# Mutating a minibinder against a TIGR03084 family protein

The target was a TIGR03084 family protein from a Chloroflexota bacterium.

Target sequence: MTSPQRKSGKKQMPDPYQQLIDDLVAEQQYVDAQLADLPDDVWQNDTPCRGWMVRDVISHLAEVDESATSVASGASQTMSGGERSEDGTRSALQDSSRHLTRVQLVDWWRAARDRMETALRARDGRDRLPWAGPPMSARSFATARLMECWSHGLDALDGAGIDPIHSDRLQHIAHLGYITRQFAYQTRGLEPNAEPLRVQLELPSGAGWTRGDEDAPNVISGTAVDFCRVATQRIHYRDTDLTYTPGAAEEFLQVAQAFAGPPGEGRPQQSK

Starting minibinder sequence: MSLTKKQTKEIYDTYMGMGETLEEKLKAVHILLNALFNFGVDFSFDGDKEKVKYAKKLWKKAIKERMKVEKALQ

The two are predicted to dock like this:
């Protein structure tokens, strides 16, 4: 098959927002590929997310992707707000979706995320979306969706007994972790530590990723995987191979939270 | 376009003034806290340090209100 002849002239630079959507889709496709054909009993396994089986992660992602579509298309003023389960760990939709077969659930999620992708790609990254009250940019919204897919993807893969393969898409999550440093303190009622901090990470490809001044006295070093796991509260920082100067760098790792809302419960340290 | 400081303040004032009952006030403050977090992320993506600082200032005030309302609901 031959493509039509391209117009002469310089190739346009890729739009960073559209590249972010590519990365979101790629993360969703990765999680799908790991789980979709696993036996039904694996989908019933518990995950580290209290009260959630593997299937509940996928129904959550599907529910949120449908809400995201409504928000991104301008059809809704709020994302997700349905009834909670009796024990408060799941939405009513997560619970009611448990009657679906695995194939039906996967088809639902695939359809929901395809609609979300279409709606997000129709936006400019600076467009404001009316998500859960006051609007946020499409760029910030898509970045948060990527982080949610990755971190909940880890919960599902853990439940399935699969060791994840990570990609340089983690740079988006690492950036969120870095820029939310001061908010993480305030969420816990703590006075923010504004001392200069440098974060030096290795992305899964081996490429370097850094933030902060080269001469900052406070330094965190290690893999982006470890940093993002800490920032999304999927692991205790002492259970990682991160290195960190004492003081402000270690303190940040103790409070890190790359997501909005009340202080997360975190994960307990497993090593002594 | 990212919000201006004026627009951010208007949203802050709107949500801080919502609610007739303590439960309604708490709901409004939670929505505001989520919004301010997201505004801070947007301002950070734009490299706008002044607006990030402003969002943090409003966030701190909203946190105090949340704590006050939560204590009153005990």
């Amino acid at each position: 098959m031959t493509s039509p002849q391209r117009k002469s002239g310089k190739k346009q630079m890729p739009d960073p927002y559209q590249q972010l959507i590519d990365d979101l889709v790629a993360e969703q496709q990765y999680v799908d590929a790991q789980l979709a054909d696993l036996p039904d009993d694996v989908w019933q396994n518990d995950t580290p997310c209290r009260g959630w089986m593997v299937r509940d992660v996928i129904s959550h992602l599907a529910e949120v992707d449908e809400s995201a579509t409504s928000v991104a298309s301008g059809a809704s003023q709020t994302m997700s707000g349905g009834e909670r389960s009796e024990d408060g760990t799941r939405s009513a939709l997560q619970d009611s979706s448990r009657h679906l077969t695995r194939v039906q659930l996967v088809d639902w999620w695939r359809a929901a995320r395809d609609r979300m992708e279409t709606a997000l790609r129709a936006r400019d990254g600076r467009d404001r979306l009316p998500w859960a009250g006051p609007p946020m940019s499409a760029r910030s919204f898509a970045t948060a969706r990527l982080m949610e897919c990755w971190s909940h993807g880890l919960d599902a893969l853990d439940g399935a007994g699969i060791d994840p393969i990570h990609s340089d898409r983690l740079q988006h999550i690492a950036h969120l972790g870095y820029i939310t440093r001061q908010f993480a303190y305030q969420t816990r009622g703590l006075e923010p530590n504004a001392e200069p901090l440098r974060v030096q990470l290795e992305l899964p490809s081996g490429a370097g990723w850094t933030r902060g001044d080269e001469d900052a006295p406070n330094v965190i070093s290690g893999t982006a995987v470890d940093f993002c796991r800490v920032a999304t509260q999927r692991i205790h920082y002492r259970d990682t191979d991160l290195t960190y100067t004492p003081g402000a760098a270690e303190e940040f790792l103790q409070v890190a939270q790359a997501f909005a809302g009340p202080p997360g419960e975190g994960r307990p340290q497993q090593s002594k | 376009m990212s919000l201006t400081k004026k627009q951010t303040k208007e949203i802050y004032d709107t949500y801080m003034g919502m609610g007739e009952t303590l439960e309604e006030k708490l709901k409004a403050v939670h929505i505001l806290l989520n919004a301010l977090f997201n505004f801070g992320v947007d301002f950070s993506f734009d490299g706008d340090k002044e607006k990030v600082k402003y969002a943090k200032k409003l966030w701190k005030k909203a946190i105090k209100e949340r704590m006050k309302v939560e204590k009153a609901l005990q």

All structures and binding effects described here were predicted by computation, not measured in experiments.

## The face of binder helix 2

The first trial, F45L, gave a better predicted binder than the starting design. On helix 2, F45 had rested against target R139, S140 and H175. Leucine kept only the R139 contact, while binder D42 gained a backbone hydrogen bond to that arginine. The smaller side chain may have let the helix settle more favorably there, and L45 became part of the running best.

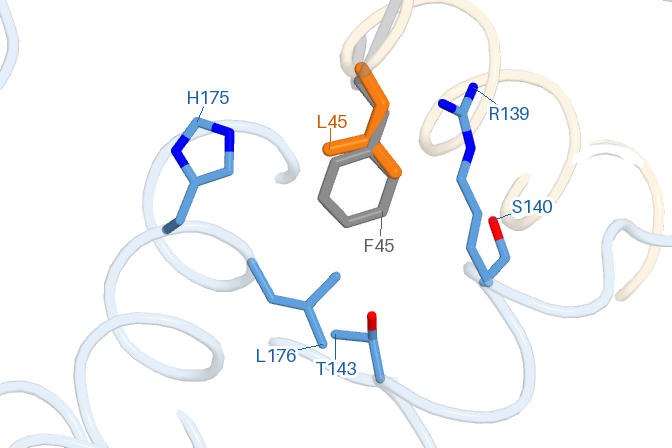
F45L beside target R139, S140 and H175, with the old side chain in gray, the new one in orange and target residues in blue. Here and below, any dashes link polar atoms that lie close in one sampled model; the text follows the consensus of the predictions, so the two can differ.

Next came F37H, which was expected to reduce affinity sharply. The phenylalanine, also on helix 2, had nestled among target T180, F183, F259 and A260. Histidine could not be placed reliably, so its contacts offered no explanation, although a polar ring plausibly suited this largely nonpolar pocket less well. F37 stayed.

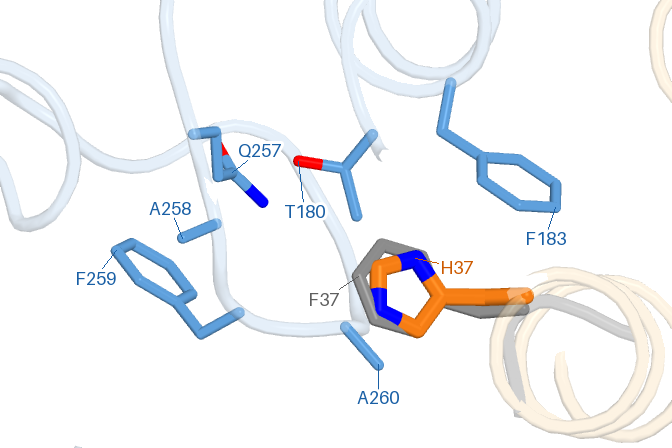
F37H among target T180, F183, F259 and A260.

The third trial, N38W, produced a far better predicted binder. Asparagine at this helix 2 position had touched only target M136, whereas tryptophan also reached S140, T143, A144 and L176. Binder L3, I11 and F39 picked up contacts with target P135 as well. The broad indole ring probably filled space that the short amide had left open. W38 was carried forward with L45.

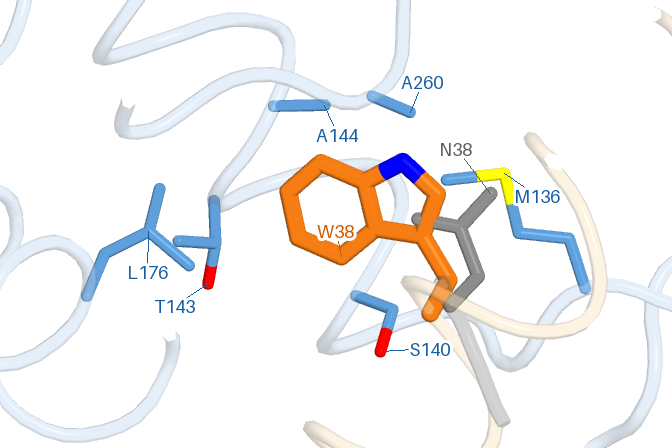
N38W with target M136, S140, T143, A144 and L176.

F37H was then tried with W38 present, and again gave a much poorer predicted binder. Histidine touched target T180 and A260 and hydrogen-bonded to the backbone of A258, but lacked the contacts phenylalanine had made with L176, F183 and F259. The new bond apparently could not repay the lost hydrophobic packing, and the mutation was discarded.

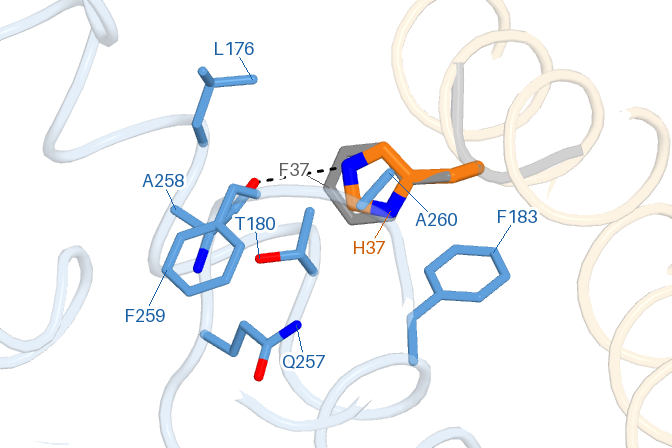
F37H with target L176, T180, F183, A258, F259 and A260.

## Around target F183 and Q186

In the fifth trial, W59H on binder helix 3 was expected to enhance affinity greatly. Tryptophan had lain against target F183, Q186 and T187. Histidine gave up T187, kept the other contacts and added a hydrogen bond to Q186. Elsewhere, binder W38 gained a contact with target A260. The binder lost hydrogen bonds from D42 to target S140 and from R66 to target T187, along with the contact of its M67 with target G189.

A compact ring able to bond with the glutamine seemed to suit this site, whereas histidine had fared badly at position 37. H59 joined L45 and W38 in the running best.

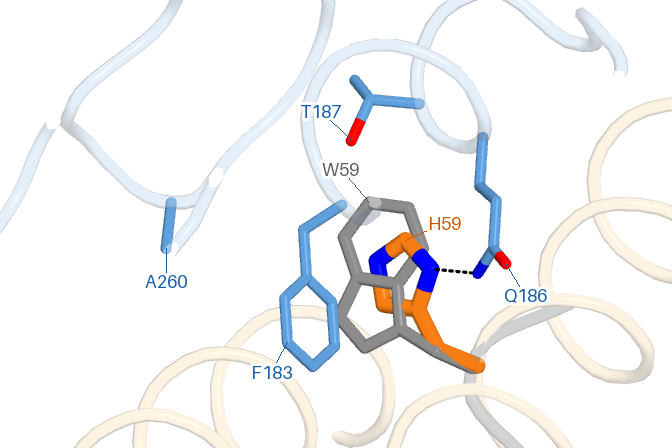
W59H next to target F183, Q186 and T187.

L36R, back on helix 2, made a far poorer predicted binder. Leucine had only grazed target F183, and arginine found no lasting partner on the target. Binder D42 gained hydrogen bonds and L45 reached target I179, but binder L3, I31 and K60 lost their respective contacts with target R128, P134 and Q186. Contacts at position 36 did not explain so large a change; perhaps a long, charged side chain disturbed the packing of the binder's own helices. L36 was retained.

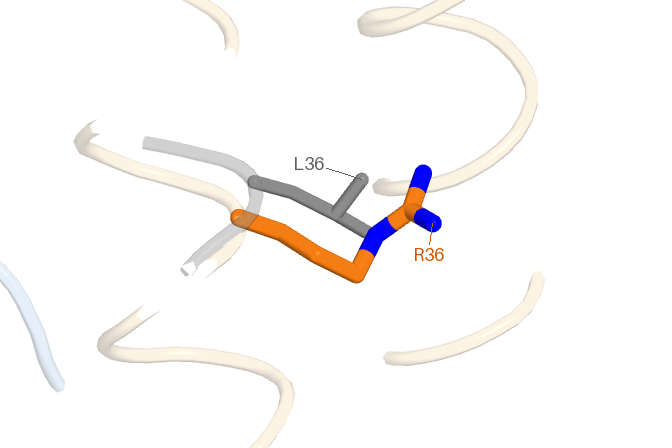
L36R on the binder, with no target residue near enough to be drawn.

The seventh trial, H59L, was expected to reduce affinity substantially. Leucine still leaned on target F183 and Q186 but could not form the hydrogen bond, and binder K60 also lost touch with Q186. Neither tryptophan nor leucine had made histidine's bond, which supported the inference that nonpolar contact alone was not enough here. The running best kept H59.

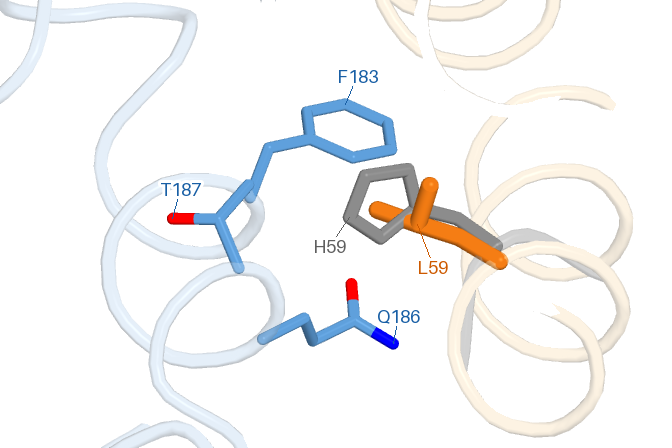
H59L alongside target F183, Q186 and T187.

## Beside target I179

S44A, on helix 2, left predicted affinity about the same. Serine and alanine both sat against target I179, suggesting that the hydroxyl group contributed little. The mutation was not kept.

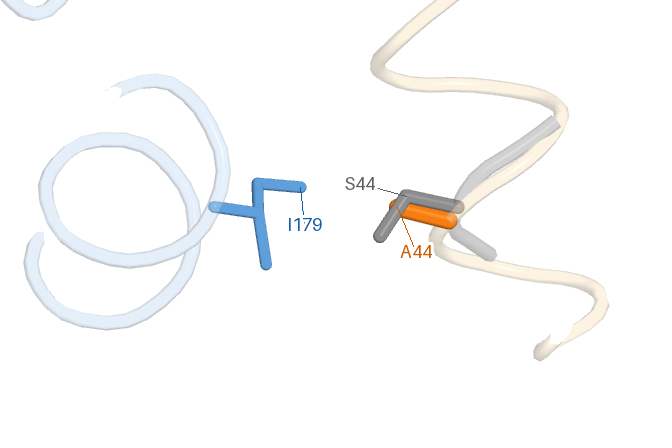
S44A beside target I179.

S44M, at the same position, also made no clear difference to predicted binding. Methinine touched target I179 and stretched on to F183. The bond from binder D42 to target S140 returned, as did the contact of binder M67 with target G189, while binder W38 and K60 lost target A260 and Q186, respectively. These changes may have offset each other, or the position may simply have tolerated a range of sizes. S44 remained.

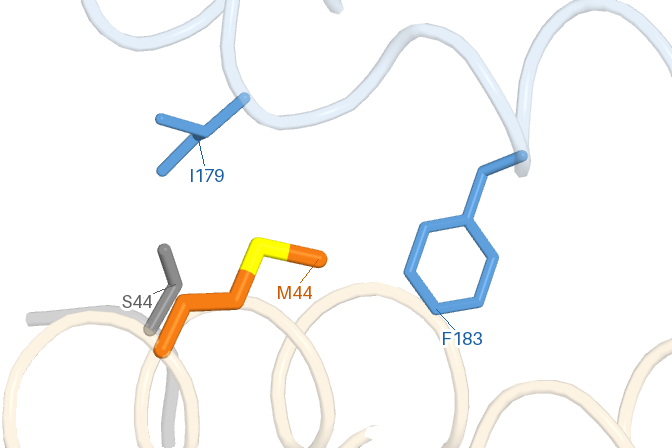
S44M with target I179 and F183.

## The target loops around P134 and A260

The tenth trial, H30I on helix 2, yielded a predicted binder on a par with the running best. Histidine had merely brushed target P262, and isoleucine made no consistent contact with the target. Binder Y15 gained a contact with target G133, to no evident benefit. Position 30 seemed too peripheral to matter much, and H30 stayed.

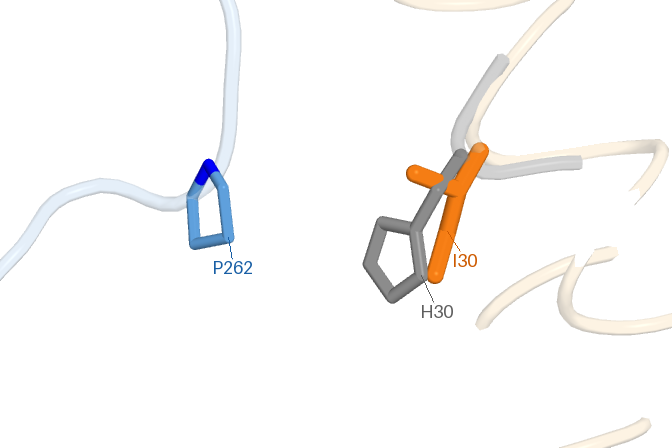
H30I near target P262.

With I31L, one residue along, expected affinity was essentially unchanged. Isoleucine had rested on target P134, whereas leucine met the neighboring A132 and G133, and binder Y15 again reached target G133. This looked like an even trade of contacts along one loop, and it was not carried forward.

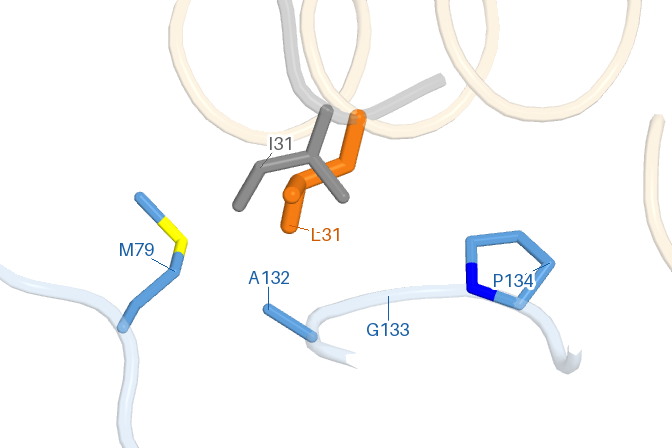
I31L by target A132, G133 and P134.

Y15N, on helix 1, was neither a better nor a poorer predicted binder. Tyrosine had lain against target P134, which the shorter asparagine scarcely reached, and binder I31 lost its contact with that proline too. Aromatic rings often pair well with proline, but this pairing appeared dispensable. The running best still carried Y15.

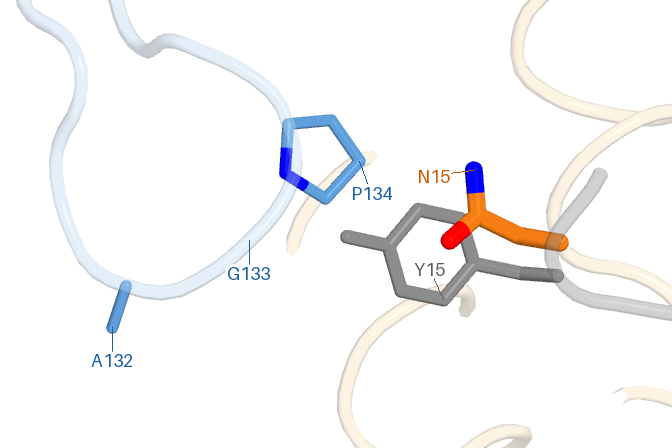
Y15N opposite target A132, G133 and P134.

The thirteenth trial, F37Y, had little effect on expected affinity. Tyrosine preserved phenylalanine's contacts with target T180, F183, F259 and A260 and added hydrogen bonds to the backbone of Q257 and F259, while binder N34 lost its contact with target A260. The bonds may only have repaid the cost of removing a hydroxyl group from water. Taken with the histidine trials, this suggested that a full-sized aromatic ring mattered more here than hydrogen bonding. F37 was retained.

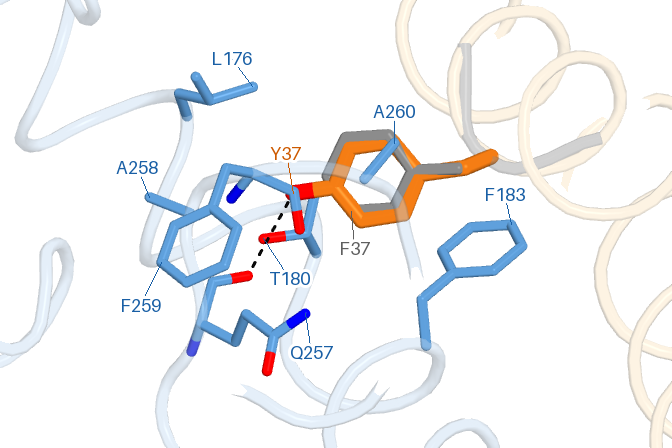
F37Y among target T180, F183, Q257, F259 and A260.

H30Q roughly matched the running best in predicted affinity. Like isoleucine, glutamine gave up histidine's faint touch on target P262 without finding a stable replacement, again suggesting a minor role for this position. It was not adopted.

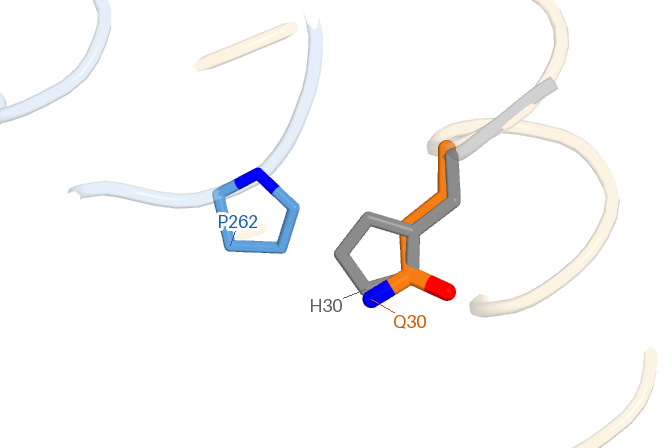
H30Q near target P262.

## The interface as a whole

The best design overall came from the fifth trial and carried N38W, F45L and W59H. It was a far better predicted binder than the starting design, and its interface was modelled with confidence.

Final sequence: MSLTKKQTKEIYDTYMGMGETLEEKLKAVHILLNALFWFGVDFSLDGDKEKVKYAKKLHKKAIKERMKVEKALQ

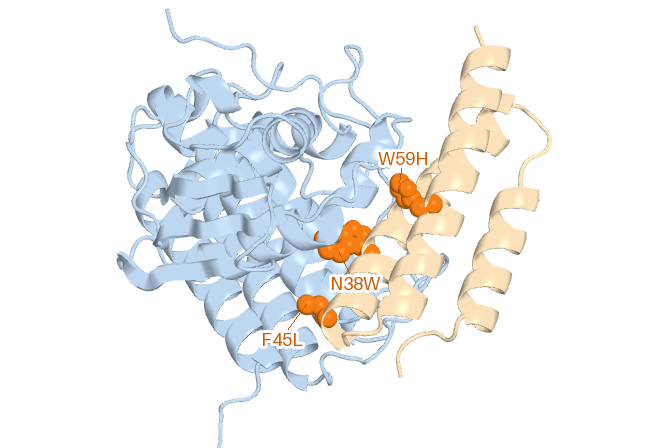
The final complex, with the target in pale blue, the binder in pale orange and the side chains from N38W, F45L and W59H as orange spheres.

The predictions favored a binder anchored by aromatic side chains on helix 2: phenylalanine or tyrosine at 37 against target F183 and F259, and tryptophan at 38 reaching target M136, A144 and L176. They preferred leucine to phenylalanine at 45, beside target R139, and histidine at 59, bonded to target Q186. Salt bridges linked binder D42 and D46 to target R139, and binder K60 to target E191, though no trial mutated those residues.

Binder positions 15, 30, 31 and 44 tolerated the mutations tried without predicted gain. The choices to avoid were histidine at 37, arginine at 36, and leucine or tryptophan at 59. An added hydrogen bond accompanied better predicted binding at target Q186, but did not make up for lost packing in the pocket around binder F37.